Engineer: Let's work through a nanobody, a single antibody domain, against an alpha/beta hydrolase from Actinomycetes; the chain shown may be just one domain of it. Residues are numbered straight along each chain, not by an antibody scheme.
Target: MSWDVYIMRVPQDVEEVEDIPGGWEPPSLGMVGEVREVLVEQLPGIVFDNDGRGEYDGPGFRIGIPLPGNDSEEVEMVALFVHGGGDAAGAALAVTEALGARAIETGNGGWLTAETAAEAFNAWQTYRDRVVRGDEVTDTTEST
Starting nanobody: EVQLVESGGGLVQAGGSLRLSCVASGITSKRILMAWYRQPPGNERDWVATILGVPTLYADSVKGRFTVSRDNAKNTLYLQMNSLEPEDTATYYCWDATNLIWGQGTLVTVSS

Predicted structure:
Amino acid sequence: MSWDVYIMRVPQDVEEVEDIPGGWEPPSLGMVGEVREVLVEQLPGIVFDNDGRGEYDGPGFRIGIPLPGNDSEEVEMVALFVHGGGDAAGAALAVTEALGARAIETGNGGWLTAETAAEAFNAWQTYRDRVVRGDEVTDTTEST
Amino acid sequence: EVQLVESGGGLVQAGGSLRLSCVASGITSKRILMAWYRQPPGNERDWVATILGVPTLYADSVKGRFTVSRDNAKNTLYLQMNSLEPEDTATYYCWDATNLIWGQGTLVTVSS
């Protein structure tokens, strides 16, 4: 199970995720090659496979990042598939900001912001630990 | 009071095809981001595919075999699954980011 972060250019005047109009299409984040350069800068040591998928090993977490292999494709959305713990929320924020974008996260289902990112990630970790151990967890810190 | 109901699961032989549907009921507002996940027996729920308006993303294990689509007029999300393998055996869930809700799941069993 991963904590998923969907990064796209949504105007700042869209207050809630549910205010995004149906059928709305995000502007391009840039070409794949440009996006990859941002990822390399923000996630030092990221590796890409032959299909263009990025893999980043951080302290206590991993991030999978599907991207097209063709550098000249346009990218409208970047998804981060986060596993583990540590300061993964900080890494997700840094990538989001460097892309000049906003992100929706699957912990609370809201905007990823500096003010809420740690709480959203903690909520997801708590849910993950309950699902993995069932409902018999007596101390949530033991299940990680 | 929005609910998601998956259907179209069943038993299929390896190499076969299935089409899953996820019908939204309740409020008919449009949805921007929806996804398919799957939970293999005894394992964690894994990401399969995401659709955001036009852009689509796929897990590497299903790329080229699965296609996500939606019909907003019917409030329905689809997953077309081709070239099925025994490793695709799982309960498949749809997820709606806007309403933070999961469907009940539909079981897919792929026999060798």
Where does the nanobody sit?

Analyst: Across two target strands, one carrying Asp4, Tyr6 and Met8 and the other Met77, Ala79 and Phe81, with loops around Ile20 to Pro26 and Thr106 to Gly109 at the edges. In the starting model, the binder's Leu33, in CDR1, rests on the target's Tyr6. From CDR2, Thr50 hydrogen-bonds to Tyr6, Leu52 covers Met8, Val54 meets Glu25 and Leu57 lies on Met77. Trp95, in CDR3, touches Thr106. The framework adds Tyr37, hydrogen-bonded to Asp4, and Trp47, against Pro66 and Phe81. All of this, structures and outcomes alike, is computed rather than measured, so experiments could disagree.

Engineer: Start with CDR1. Does the binder bind the target better with Leu33→Phe?

Analyst: No, it is predicted to bind worse, so the starting design stays the running best. Leu33 sits on the target's Tyr6, but the model can't place Phe33 with any confidence. The larger aromatic ring may simply not suit the space leucine fills, though without a clear pose that is only a guess.

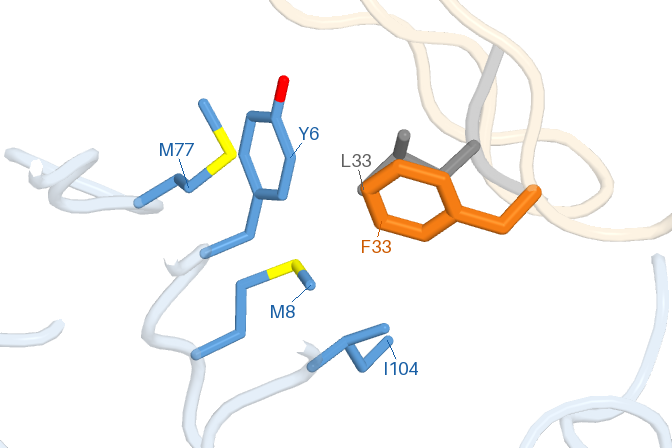
Close-up of Leu33→Phe, with the old side chain gray, the new one orange, and the target's Tyr6, Met8, Met77 and Ile104 blue. The close-ups each come from a single predicted structure, whose polar contacts are dashed; the discussion ignores those that don't recur across predictions.

Engineer: Over to CDR3. Does Ala97→Asn confer improved recognition of the target?

Analyst: Yes, predicted recognition improves by a large margin, and this candidate becomes the running best. Ala97 makes only slight contact with the target's Gly109. Asn97 reaches the backbone of Glu105 with a side-chain hydrogen bond and rests against Thr106. The likely reason is that a small polar side chain can bond where alanine can't. The gain comes even though Trp95 gives up its packing on Thr106 and the binder's Asp60 ends up near the target's Asp51, a pairing of like charges.

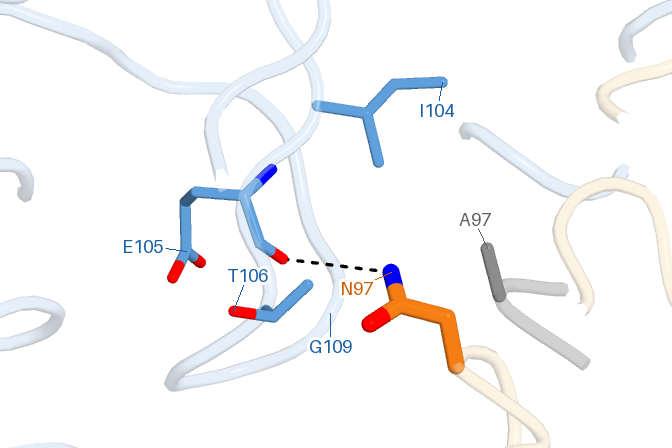
Close-up of Ala97→Asn, showing the target's Ile104, Glu105, Thr106 and Gly109.

Engineer: With Asn97 in place, I'm worried Leu52→Phe, in CDR2, might wreck binding. Should I be?

Analyst: Yes, binding is predicted to worsen, and the mutation is dropped. Leu52 now packs against the target's Met8, Met77 and Ile104. Phe52 keeps all three and adds Ile20 and Trp24, so the contacts don't explain the loss. Extra bulk at a spot leucine already fills is one possible cause.

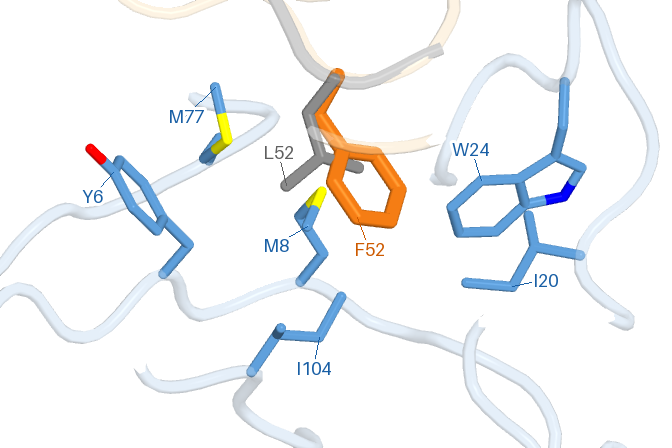
Close-up of Leu52→Phe, showing the target's Tyr6, Met8, Ile20, Trp24, Met77 and Ile104.

Engineer: Back in CDR3, with the Trp95→Asn variant, does the binder become less sticky toward the target?

Analyst: No, it is predicted to be equally sticky. The mutation isn't carried forward. Trp95 has only a faint touch on Thr106 in the running best, and Asn95 has no steady contact at all, so there is probably little to lose. The neighbors do rearrange: Asn97 swaps the backbone of Glu105 for that of Gly109 and leaves Thr106, Leu100 comes off Asn108, and the backbone of Val54 bonds to that of the target's Trp24.

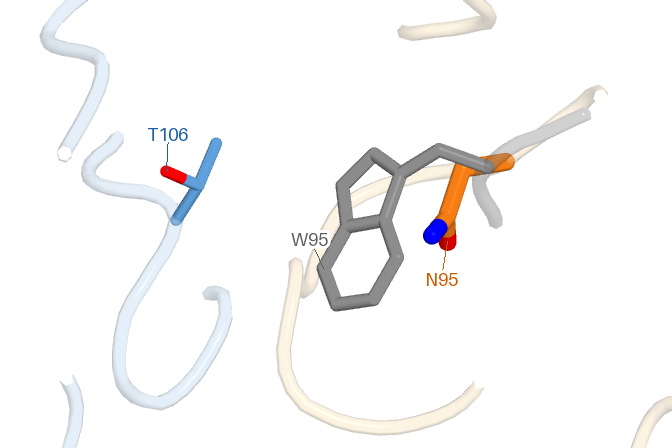
Close-up of Trp95→Asn, showing the target's Thr106.

Engineer: Leu52→Arg: keep or toss, binding-wise?

Analyst: Toss; binding is predicted to worsen sharply. Leu52 lies among Met8, Met77 and Ile104 on the target, all greasy side chains, and Arg52 has no reliable modelled position there. A long, positively charged side chain likely pays a price for being put against a surface that offers it no partner.

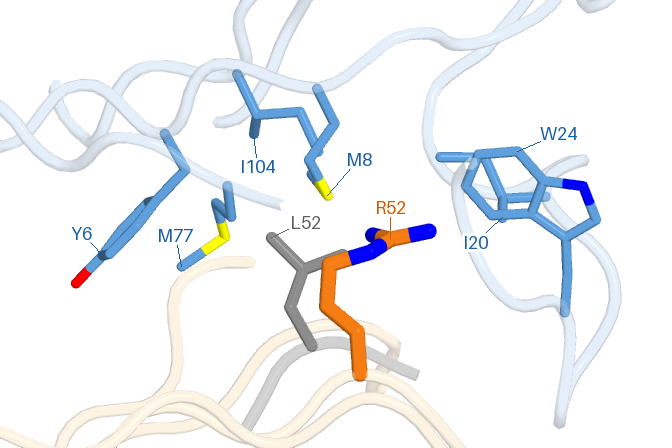
Close-up of Leu52→Arg, showing the target's Tyr6, Met8, Ile20, Trp24, Met77 and Ile104.

Engineer: Next door, assume Gly53→Ala were introduced. Is binding to the target predicted to drop?

Analyst: Yes, it's predicted to drop, and glycine stays. Gly53 just grazes the target's Gly22, while Ala53 packs against it. Asp60 also moves out of its like-charge approach to Asp51, which ought to help if anything. The listed contacts therefore don't account for the result.

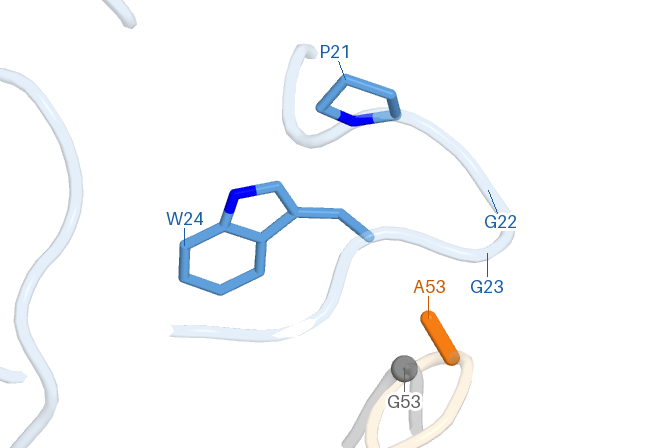
Close-up of Gly53→Ala, showing the target's Pro21, Gly22, Gly23 and Trp24.

Engineer: One position along, does the binder bind the target better with Val54→Arg?

Analyst: Yes, better, by prediction, and it joins Ala97→Asn in the running best. Val54 packs on the target's Gly23 and Glu25. Arg54 leaves Gly23 but stays on Glu25 and forms a salt bridge with it. Opposite charges attract, which valine can't exploit, and that probably accounts for the gain.

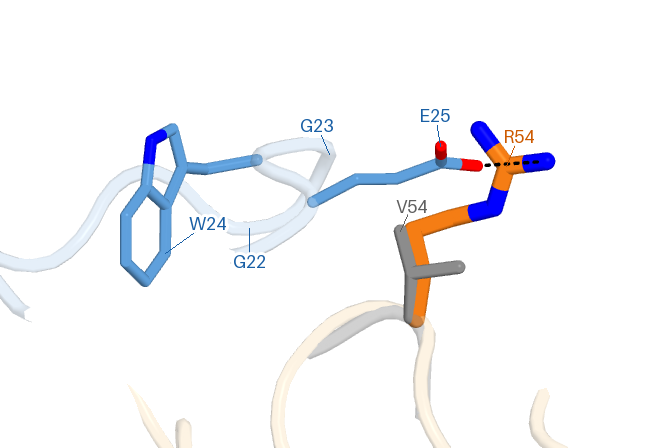
Close-up of Val54→Arg, showing the target's Gly22, Gly23, Trp24 and Glu25.

Engineer: The background has changed, so I'll ask again. Does Leu52→Phe now confer improved recognition of the target?

Analyst: No, predicted recognition worsens, and by a large margin, so Leu52 stays. In this background Leu52 touches the target's Tyr6, Met8, Met77 and Ile104. Phe52 holds on to all four and gains Ile20, while Ile32 in CDR1 loses its packing on Val17. That lost contact may contribute, but once again a fuller set of contacts at position 52 comes with weaker predicted binding.

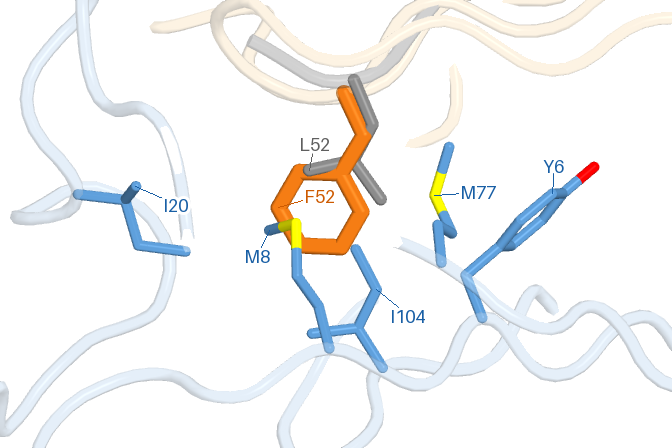
Close-up of Leu52→Phe beside Arg54, showing the target's Tyr6, Met8, Ile20, Met77 and Ile104.

Engineer: I'm worried Gly53→Asn might wreck binding. Should I be?

Analyst: Yes, binding is predicted to worsen, though not drastically, and the mutation is left out. Locally it looks generous: where Gly53 only brushes Gly22, Asn53 hydrogen-bonds to the backbone of the target's Pro21 and Trp24 and packs on Gly23. Lys30 also gains a bond to the backbone of Ile20. But Leu52 loses Tyr6, Met77 and Ile104, and that lost greasy packing plausibly outweighs the new polar contacts.

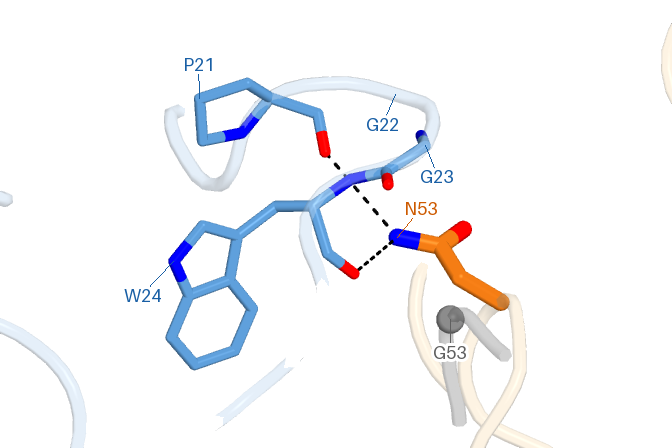
Close-up of Gly53→Asn, showing the target's Pro21, Gly22, Gly23 and Trp24.

Engineer: In CDR1, with the Lys30→Arg variant, does the binder become less sticky toward the target?

Analyst: Yes, less sticky, according to the prediction, so lysine remains. Lys30 lightly touches the target's Glu18 and Ile20. Arg30 bonds to the backbone of Ile20 and packs on Pro21, and Ile32 picks up Glu18. Against that, Leu52 comes away from Tyr6. The charge is unchanged, so charge alone can't be the reason; the loss at Leu52 may be part of it.

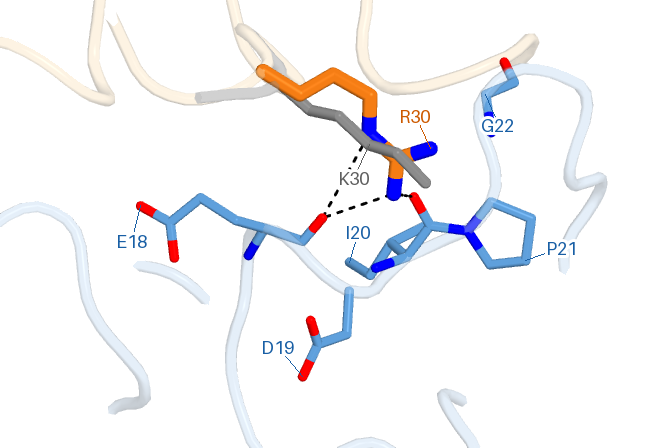
Close-up of Lys30→Arg, showing the target's Glu18, Asp19, Ile20, Pro21 and Gly22.

Engineer: Pro55→Tyr, in CDR2: keep or toss, binding-wise?

Analyst: Toss; predicted binding worsens. Pro55 packs on the target's Pro26. Tyr55 does too, and spreads onto Glu76 and Met77, while Lys30 gains contact with Glu18. Nothing is listed as lost, so the contacts leave this result unexplained.

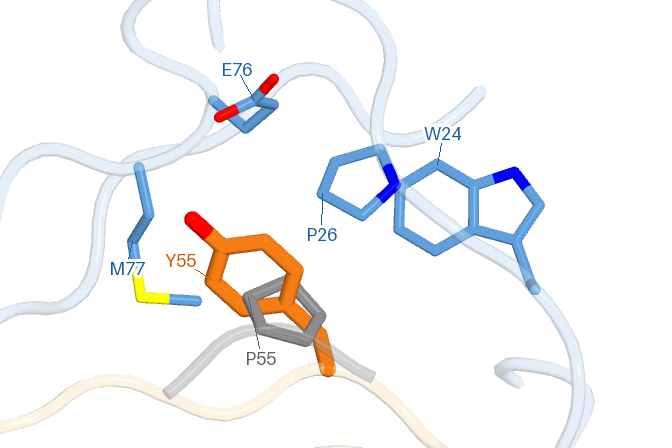
Close-up of Pro55→Tyr, showing the target's Trp24, Pro26, Glu76 and Met77.

Engineer: Assume Asn97→Tyr were introduced. Is binding to the target predicted to drop?

Analyst: Yes, it's predicted to drop a long way, and Asn97 is kept. Tyr97 packs on the target's Ile104, Thr106 and Gly109 but no longer bonds to the backbone of Glu105. Around it, Leu33 loses Ile104 and Leu100 loses Asn108, while Pro55 gains Met77. The larger aromatic side chain probably doesn't make up for asparagine's hydrogen bond.

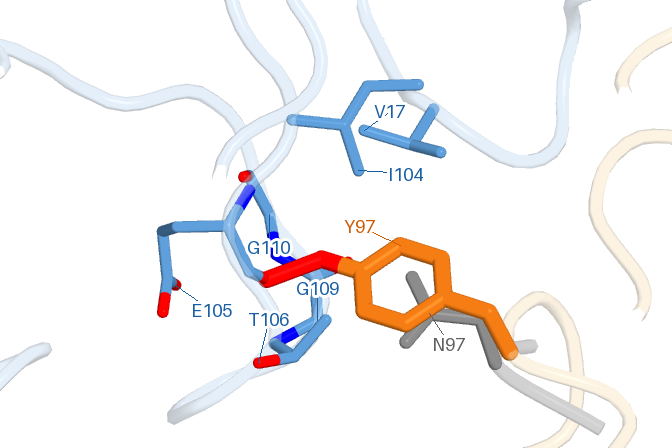
Close-up of Asn97→Tyr, showing the target's Val17, Ile104, Glu105, Thr106, Gly109 and Gly110.

Engineer: Does the binder bind the target better with Ile32→Ser, in CDR1?

Analyst: No, far worse, by prediction, and isoleucine stays. Ile32 packs on the target's Val17 and Ile20; Ser32 manages only a faint touch on Glu18. The whole binding pose shifts too. Leu52 loses Tyr6 and Met77, Arg31 moves onto Glu18 and Leu100 onto Gly107, and Asp60 leaves the like-charged Asp49. A small polar side chain likely can't replace isoleucine's greasy packing.

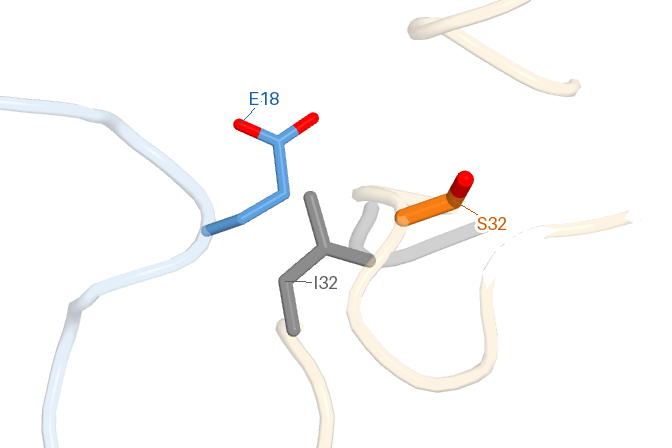
Close-up of Ile32→Ser, with the old binder laid onto the new pose and the target's Glu18 shown.

Engineer: Does Asn97→Glu confer improved recognition of the target?

Analyst: No, recognition is predicted to worsen greatly, so asparagine holds its place. Glu97 hydrogen-bonds to the target's Tyr6 and packs on it and on Thr106, but the bond to the backbone of Glu105 is gone and the new negative charge lies close to Asp4. That repulsion is a likely cost. The pose shifts as well: Lys30 and Ile32 gain contacts at Glu18, while Glu44 loses its bond to the backbone of Met1 and Leu52 loses Tyr6 and Met77.

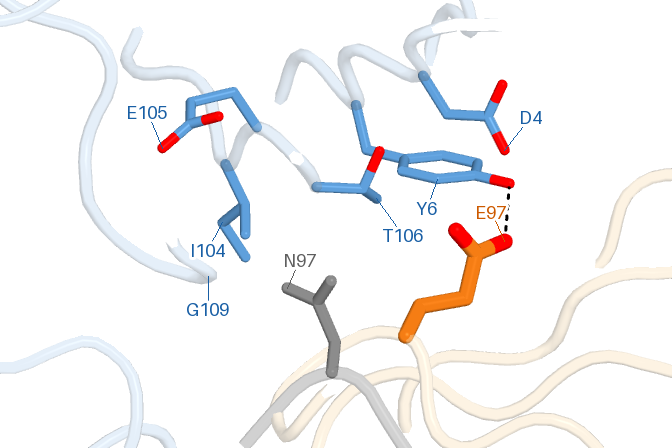
Close-up of Asn97→Glu, showing the target's Asp4, Tyr6, Ile104, Glu105, Thr106 and Gly109.

Engineer: At the end of CDR2, I'm worried Leu57→Tyr might wreck binding. Should I be?

Analyst: Yes, binding is predicted to worsen, and leucine stays. Leu57 packs on the target's Met77 and Ala79; Tyr57 keeps only Met77. The pose shifts, with Leu52 losing Tyr6 and Met77. Ile32 gains Glu18, Arg54 gains a backbone-to-backbone bond with Gly22, and Asp60 moves off Asp49. The reduced greasy packing probably matters more than those gains.

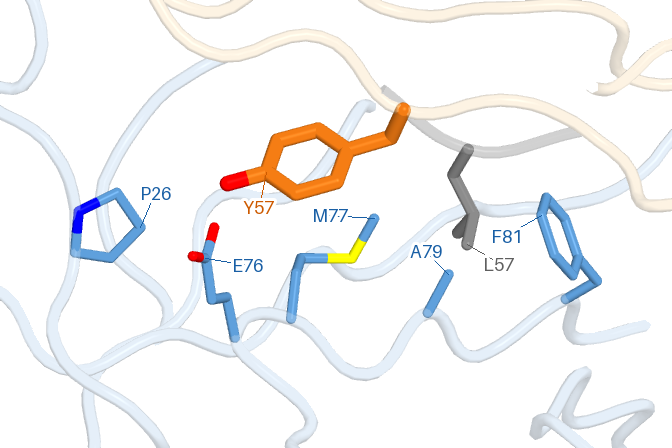
Close-up of Leu57→Tyr, showing the target's Pro26, Glu76, Met77, Ala79 and Phe81.

Engineer: With the Leu33→Thr variant, does the binder become less sticky toward the target?

Analyst: Yes, much less sticky, as predicted, and the running best is unchanged. Leu33 packs on the target's Tyr6 and Ile104, whereas Thr33 only skims Val17. In a shifted pose, Leu52 also loses Met77, Arg54 its packing on Glu25, and Glu44 its bond to the backbone of Met1. Threonine is smaller and more polar, so it likely offers too little greasy surface here.

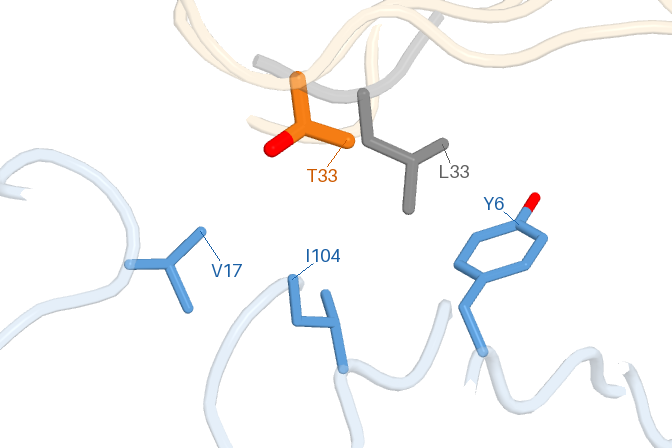
Close-up of Leu33→Thr, showing the target's Tyr6, Val17 and Ile104.

Engineer: Which design does that leave on top?

Analyst: The one carrying Ala97→Asn and Val54→Arg. It is predicted to bind far better than the starting design, though the model is only moderately confident in its interface.
Final nanobody: EVQLVESGGGLVQAGGSLRLSCVASGITSKRILMAWYRQPPGNERDWVATILGRPTLYADSVKGRFTVSRDNAKNTLYLQMNSLEPEDTATYYCWDNTNLIWGQGTLVTVSS

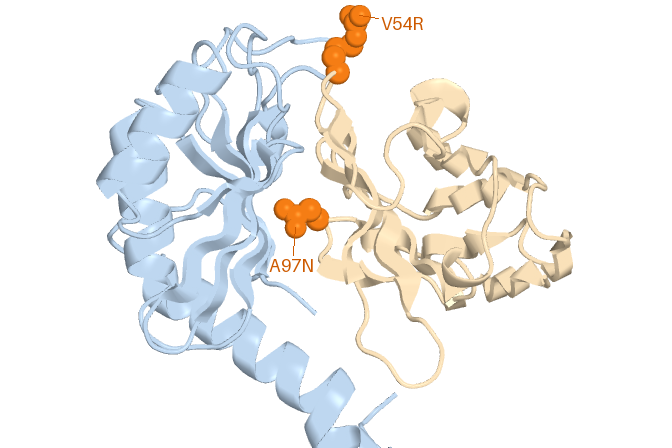
The whole final complex, with the target pale blue, the binder pale orange, and the side chains that differ from the start as orange spheres.

Engineer: So what does this target want from a binder?

Analyst: The predictions favor a greasy center with well-placed polar contacts around it. Leucine is preferred at 33, 52 and 57, facing Tyr6, Met8, Met77, Ala79 and Ile104 on the target, and isoleucine at 32, against Val17 and Ile20. Polar replacements at 32 and 33 and a charged one at 52 fare far worse, and aromatic ones at 33, 52 and 57 also lose. Position 97 wants a small polar side chain that can bond to the backbone of Glu105: asparagine beats alanine, tyrosine and glutamate, and an acid there sits too near Asp4. Position 54 favors a positive charge to pair with Glu25, though arginine is the only one tried.

Gly53, Lys30 and Pro55 are best left alone, for reasons the contacts only partly show. Position 95 looks tolerant, since asparagine there does about as well as tryptophan. The broader caution is not to count contacts: Phe52 and Tyr55 touch more of the target and are still predicted to bind worse. Check, too, whether a change nearby costs Leu52 its packing, as several of the weaker candidates do.